Substitutions in a minibinder against a DUF1353 domain-containing protein

The starting design is a 78-residue minibinder with three strands followed by a helix. It has no reliably modelled position on its target, a DUF1353 domain-containing protein from Opitutaceae.

Target sequence: MTAEPQIRYNRLAGYKYRLAAGVRIPVPEFPRTLEIHHKYFRLMRGTLSIKEGYCWDGASGPTIDTPSAVAASLPHDVLYQAIRAGLIPPTFRDNADRVLYRVARERGMPWWRALYFFVAVRIAGGKCVRPRPSEPSETILVA

Starting binder sequence: GRPQRFAIVDFWPQSDDEFLLVVNWFSPQGELEKSYAALFYDPADQRAKADRIIAEIRAQLAVEAAEAEAEEGGEPSN

Modelled complex:
């Protein structure tokens, strides 16, 4: 079995979680040239680094959070936050959803449950990454 | 025309003082190859950066078009 990074977290009231120690999570679903620079997280060369103290809501589905669901939701929520903040384009939602599936599976989630979460975010996740504002002020096609 | 790589440059007003520039490069098939995103606090700086990126993209596309033309050959007519 390939070693996977440990994700240490505390449960907060209201089903929020707080990262207890920084973690690095490989995200090969993302281009290695893509960079994200944020106060609480960073993406460089296909590795997502998340700082101690980051808070997220877990899987946020109709099912009970399990350790694998909590673990998979962490990089997914970070990447969705990056999209909402405009740090990466909304087209990367697809890549973020694939990260959710892969991490869930790596953490022992049965394939049918991981597929359920993947399908759920494919259906519902678009509203969660809505850009701000509704359209750019100017768009230039360079061809 | 022959399919060609292209880029989309988007100017996003984030707030009164924050201006996001996003550039996405695409393969001829429309697959995303590269992204750039940066925050600016002066729209003149945002515009200047966008203009330089656009110029670099156009120069690269011109080189690619010239190379494709040379590969197809300049067959002399009789």
């Amino acid at each position: 079995m390939t070693a996977e990074p440990q994700i240490r977290y505390n449960r907060l009231a209201g089903y929020k979680y707080r990262l207890a120690a920084g973690v690095r999570i490989p995200v090969p679903e993302f281009p290695r040239t893509l960079e994200i620079h944020h106060k609480y997280f960073r993406l460089m060369r296909g590795t997502l680094s998340i700082k101690e103290g980051y808070c997220w809501d877990g899987a946020s589905g109709p099912t009970i959070d399990t350790p694998s669901a909590v673990a998979a939701s962490l990089p997914h929520d970070v990447l969705y936050q990056a999209i909402r903040a405009g740090l990466i384009p909304p087209t990367f939602r697809d890549n973020a959803d694939r990260v959710l599936y892969r991490v869930a599976r790596e953490r022992g989630m049965p394939w049918w449950r991981a597929l359920y979460f993947f399908v759920a975010v494919r259906i519902a996740g678009g509203k969660c990454v809505r850009p701000r504002p509704s359209e750019p002020s100017e768009t230039i096609l360079v061809a | 025309g022959r399919p060609q790589r292209f880029a989309i440059v988007d100017f996003w007003p984030q707030s009164d003082d924050e201006f996001l520039l996003v550039v996405n490069w695409f393969s001829p098939q429309g697959e995303l190859e590269k992204s750039y995103a940066a925050l600016f606090y002066d729209p003149a700086d945002q515009r200047a950066k966008a203009d330089r990126i656009i110029a670099e993209i156009r120069a690269q596309l011109a080189v690619e078009a010239a190379e494709a033309e040379a590969e197809e050959g300049g067959e002399p007519s009789n």

All structures, and every shift toward stronger or weaker binding, come from computation and have not been checked by experiment. Each mutant is made from, and compared with, the best design so far, called the parent. Substitutions are always in the binder, and target residues are identified as such.

Mutant 1. What follows from Q4->R, in a loop near the N-terminus, together with A37->M in the third strand? Prediction: The mutant ranks lower. The pair adds a positive charge and a longer nonpolar side chain, but neither design settles on the target, so there are no dependable contacts to explain the drop. The starting design remains the parent.

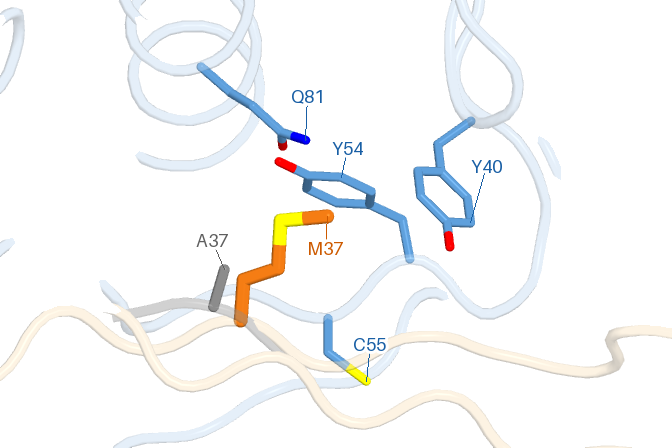
A37->M in a superposition of the two designs, with the old side chain gray, the new one orange, and target Y40, Y54, C55 and Q81 blue. Throughout, dashed lines are the polar contacts of just the one model drawn; the text follows the consensus of the predictions, so the two can differ.

Mutant 2. How does the binder fare with two leucines in its first strand, V9->L and W12->L? Prediction: The calculation disfavors the pair. One side chain lengthens while the other loses its aromatic rings. The placement stays uncertain, and the loss cannot be assigned to either.

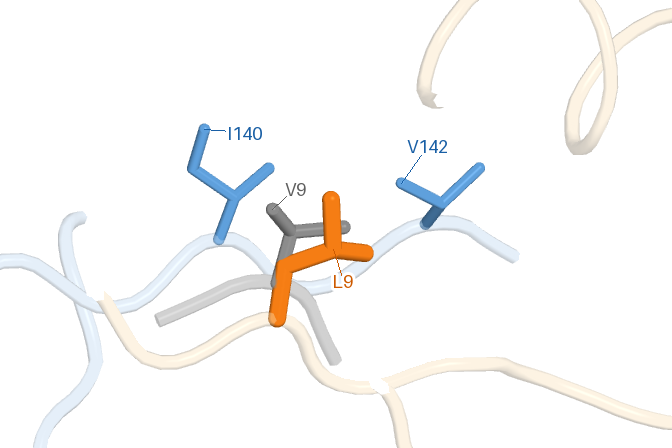
V9->L with target I140 and V142, the two designs superimposed.

Mutant 3. What happens when N24->A in the second strand is combined with I57->V in the helix? Prediction: Predicted binding is weaker. These substitutions remove a polar amide and a methyl group, respectively. With no dependable binding mode before or after, their effect at the interface is unknown.

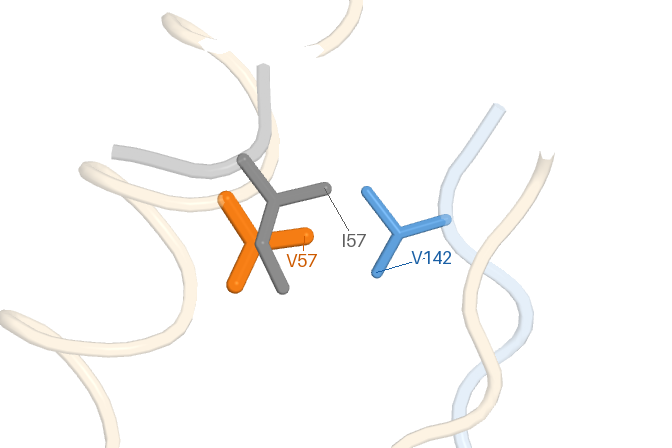
I57->V with target V142, the two designs superimposed.

Mutant 4. What do two arginines in the first strand, V9->R and Q14->R, do? Prediction: Their predicted effect is negative. Arginine is long and charged, and generally needs solvent or a polar partner. The model still finds no convincing arrangement, so it cannot show whether either has one.

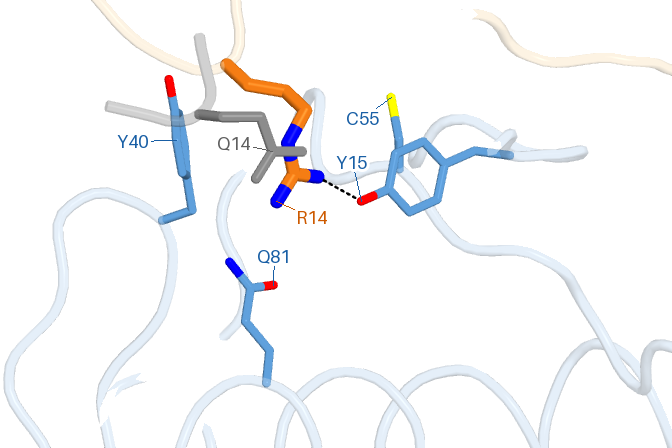
Q14->R with target Y15, Y40, C55 and Q81, the two designs superimposed.

Mutant 5. How does L32->E, in the loop before the third strand, compare with the parent? Prediction: It ranks lower. An acid replaces a hydrophobic side chain, and although this is the only change, the complex is too poorly defined to give a structural reason.

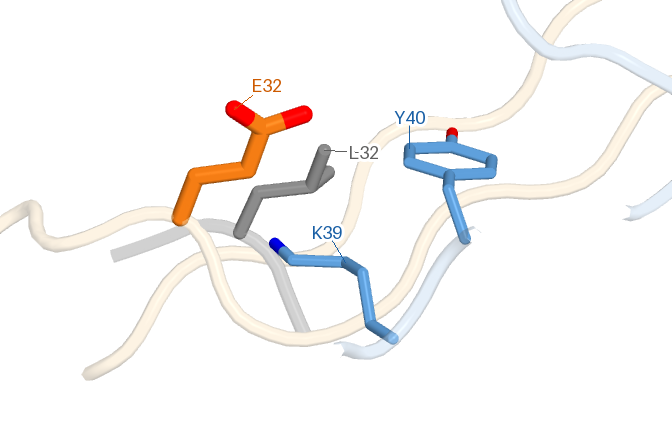
L32->E with target K39 and Y40, the two designs superimposed.

Mutant 6. What is the effect of R58->F in the helix? Prediction: The substitution is predicted to destabilize the complex. A flexible, charged side chain gives way to an aromatic ring, but neither has an identifiable partner on the target at this stage.

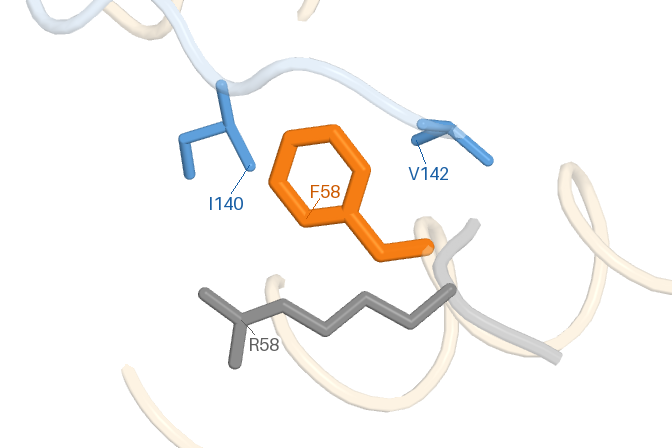
R58->F with target I140 and V142, the two designs superimposed.

Mutant 7. What comes of I8->F in the first strand along with R47->E in the helix? Prediction: This mutant is disfavored by the calculation. Extra bulk and a reversed charge leave the binder without a clear docking site, and their contributions cannot be separated. The starting design is still the parent.

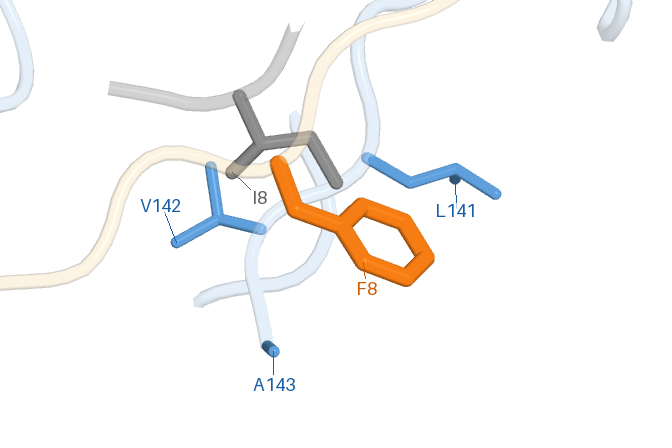
I8->F with target L141, V142 and A143, the two designs superimposed.

Mutant 8. How does the design respond to W12->F in the first strand and S35->Y in the third? Prediction: Predicted binding is much stronger, and the binder takes up a well-defined position. F12 rests against target S134, E135 and P136. Y35 forms backbone hydrogen bonds with target T33 and E35, packs against target L87 and P89, and hydrogen-bonds to the backbone of that leucine. Tyrosine plausibly suits this spot because it offers a broad nonpolar face and a hydroxyl with more reach than serine's. Neither substitution is tested alone, so the credit belongs to the pair. This mutant becomes the parent.

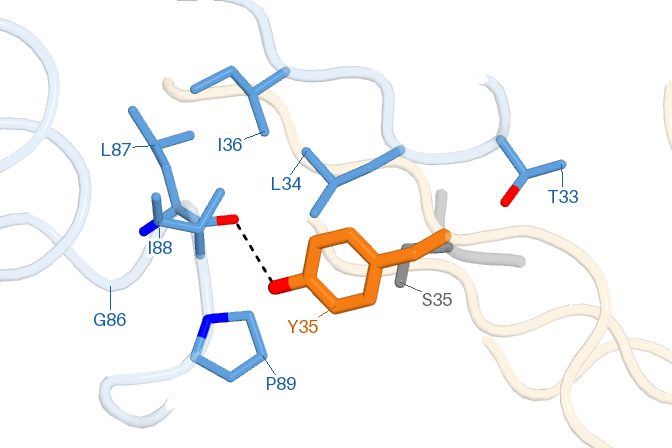
S35->Y with target T33, L34, I36, G86, L87, I88 and P89.

Mutant 9. What do I54->V and L61->M, both in the helix, do? Prediction: The ranking is essentially unchanged. I54 grazes target I140 and V142, whereas the shorter valine grazes only I140. L61 lies against target V142 and A143, and methionine retains V142. The nonpolar patch seems to tolerate modest reshaping, and the parent is kept.

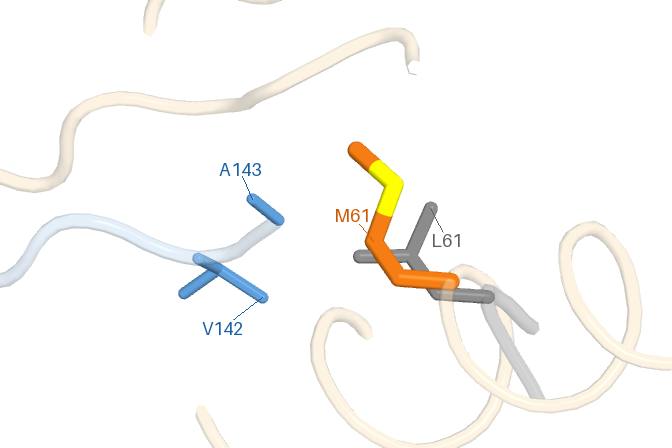
L61->M with target V142 and A143.

Mutant 10. What follows from K34->Y and A38->R in the third strand? Prediction: The mutant ranks far lower and loses its defined placement. In the parent, K34 only brushes target T33 and E35, and A38 only brushes target H37 and L87. Such light contacts hardly explain the loss. A bulkier replacement may crowd the neighboring strands, but which one matters is unresolved.

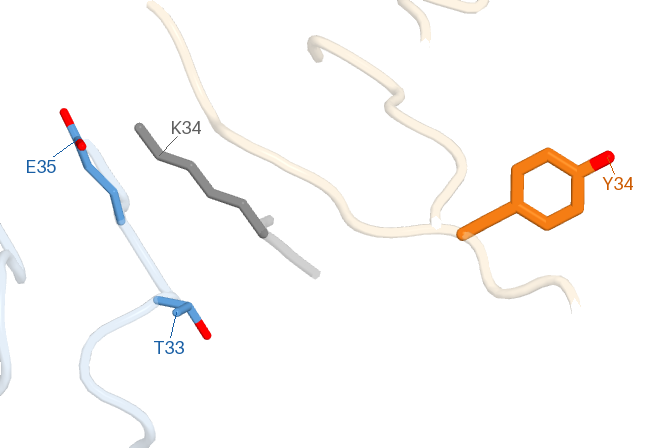
K34->Y with target T33 and E35, the two designs superimposed.

Mutant 11. How does A37->V, in the third strand, fare by itself? Prediction: It is strongly disfavored by the calculation. A37 pairs its backbone with target E35 and H37 while its methyl group meets target L87. With valine, the binder can no longer be placed reliably. Valine usually suits strands, so the likely problem is that its branched side chain does not fit where the two proteins approach so closely.

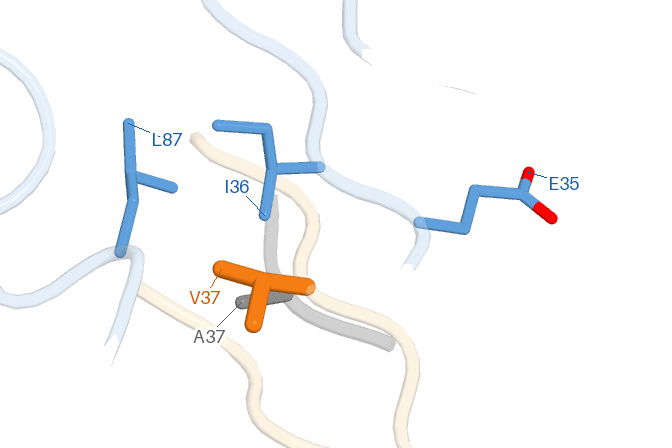
A37->V with target E35, I36 and L87, the two designs superimposed.

Mutant 12. What happens with F11->L in the first strand and S77->P in the C-terminal tail? Prediction: The predicted effect is positive. L11 keeps the backbone hydrogen bonds that F11 makes to target S137 and E138. It still packs on target E138 but gives up target I140. Position 77 has no lasting target contact as either residue. The contacts do not account for the gain, though they suggest that the strand pairing needs no ring at position 11. Both substitutions are carried forward.

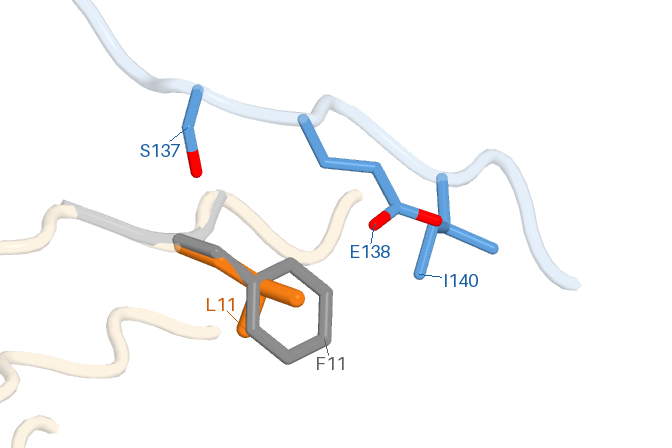
F11->L with target S137, E138 and I140.

Mutant 13. What is the effect of P13->R in the first strand? Prediction: The mutant ranks far higher. P13 packs against target S137, which arginine merely skims, so the benefit appears indirect. Replacing proline frees the backbone and may let the strand settle differently. Binder Q14 gains a hydrogen bond to the backbone of target A85, while binder Y35 and I54 gain packing on target L34 and V142, respectively. In exchange, binder L11 and L39 stop packing on target E138 and L87, respectively, and binder K34 loses a salt bridge to target E35. This is the new parent.

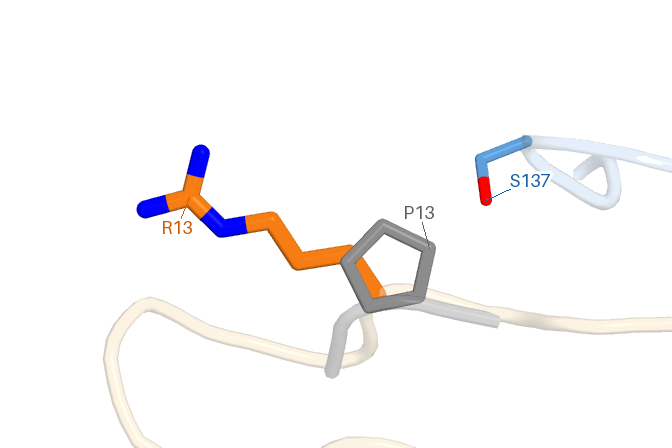
P13->R with target S137.

Mutant 14. What comes of L11->A in the first strand with A38->R in the third? Prediction: Predicted binding is much weaker, with no dependable pose left. In the parent, L11 is held to target S137 and E138 by backbone hydrogen bonds, and A38 lightly touches target H37 and L87. Alanine could make the same bonds, but it supports strands less well and fills less space. A38->R also appears in mutant 10, which makes it a suspect, although it is never tested alone.

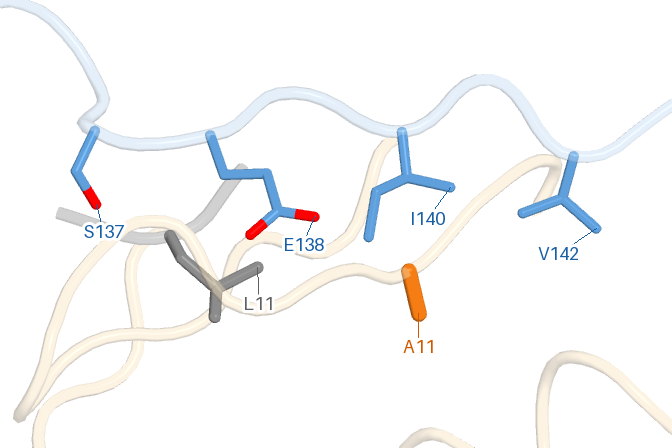
L11->A with target S137, E138, I140 and V142, the two designs superimposed.

Mutant 15. How does E18->D, in the second strand, compare with the parent? Prediction: The calculation has no real preference. The side chain shortens but keeps its charge, and neither version holds a contact with the target. A new hydrogen bond from the backbone of binder E33 to target T33 brings no clear benefit, and the parent stays.

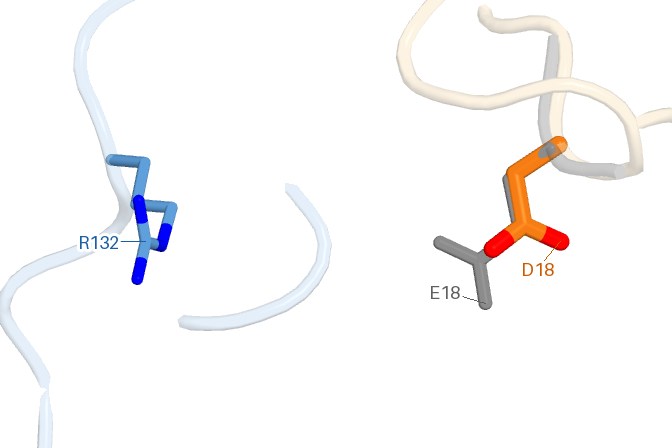
E18->D with target R132.

Mutant 16. What do A7->I in the first strand and L39->Y in the third do together? Prediction: They are predicted to destabilize the complex severely. In the parent, A7 pairs with target V142 and L39 with target H37, both backbone to backbone. The mutant has no reliable binding mode. Larger side chains may obstruct the close approach that pairing requires, but either substitution could be responsible.

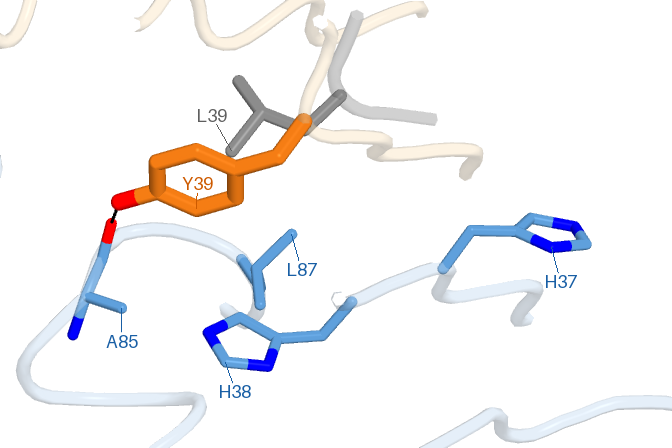
L39->Y with target H37, H38, A85 and L87.

Mutant 17. What follows from L20->I in the second strand? Prediction: It ranks about level with the parent. Both isomers pack against target G86 and L87, suggesting that this spot accepts either shape of a medium nonpolar side chain. The hydrogen bond from the backbone of binder E33 to target T33 appears again, and the substitution is not retained.

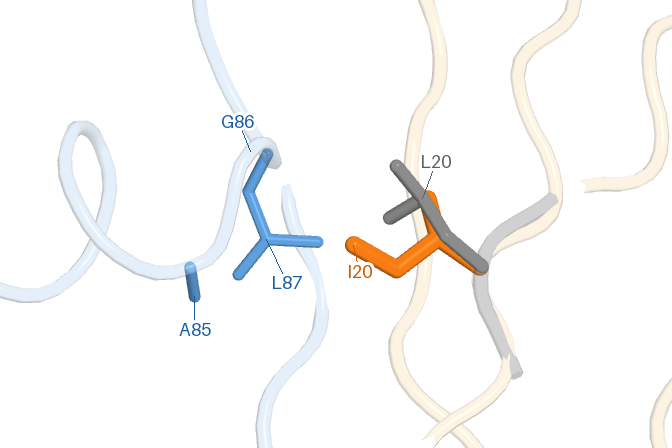
L20->I with target A85, G86 and L87.

Mutant 18. What is the effect of Y35->P in the third strand? Prediction: The predicted effect is strongly negative, and the defined pose disappears. Y35 pairs with target T33 and E35, packs on target L34, L87 and P89, and hydrogen-bonds to the backbone of target L87. Proline lacks the backbone NH, the aromatic ring and the hydroxyl, so it probably undermines pairing and packing at once.

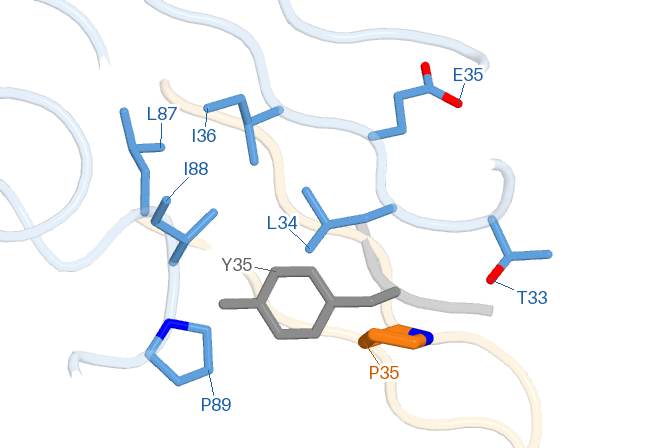
Y35->P with target T33, L34, E35, I36, L87, I88 and P89, the two designs superimposed.

Mutant 19. How does the binder fare with V9->Y in the first strand and R58->L in the helix? Prediction: It ranks far below the parent. Y9 keeps valine's backbone pairing with target I140 and adds packing on it. However, L58 loses arginine's contact with target V142, binder I54 comes away from target I140 and V142, and binder I57 also leaves V142. The tyrosine may wedge the helix away, or the helix may depend on arginine's long side chain, and the pair cannot distinguish these explanations.

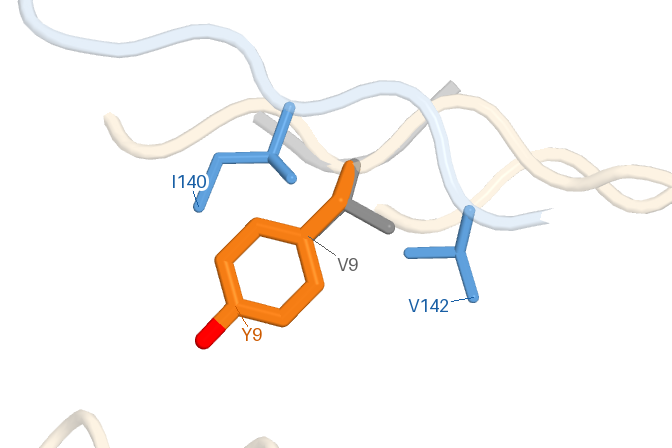
V9->Y with target I140 and V142.

The best design overall is mutant 13, which carries F11->L, W12->F, P13->R, S35->Y and S77->P. It ranks far above the starting design and has a confidently modelled interface.

Final binder sequence: GRPQRFAIVDLFRQSDDEFLLVVNWFSPQGELEKYYAALFYDPADQRAKADRIIAEIRAQLAVEAAEAEAEEGGEPPN

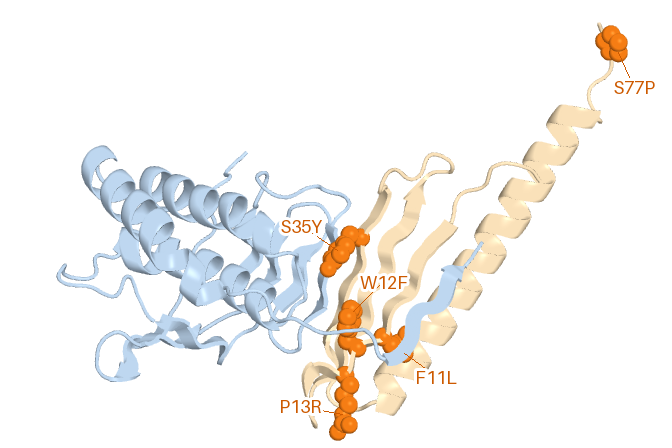
The whole final complex, with the target pale blue, the binder pale orange, and side chains that differ from the start as orange spheres.

The predictions favor a binder that pairs its backbone with two target strands. Binder A7, V9 and L11 run along target S137 to V142, while binder Y35, A37 and L39 run along target T33 to H37. The preferred side chains are tyrosine at 35, reaching target L87 and P89, a small alanine at 37, and leucine or isoleucine at 20, against target G86 and L87. Phenylalanine at 12, against target E135 and P136, and leucine at 11 are supported only as members of pairs. Arginine is strongly favored over proline at 13, apparently through adjustments elsewhere.

In the helix, binder I54, I57, R58 and L61 cover target V142 and its neighbors, and similar nonpolar residues are tolerated at 54 and 61. Polar contacts complete the modelled interface: binder D10 with target T139, binder Q14 with target A85 and S134, and a salt bridge from binder R47 to target E138.

The calculations argue against proline at 13 or 35 and valine at 37. Less certainly, because the evidence comes from double substitutions, they discourage added bulk at 7, 9, 34, 38 or 39, alanine at 11, and changes that draw the helix away from target V142.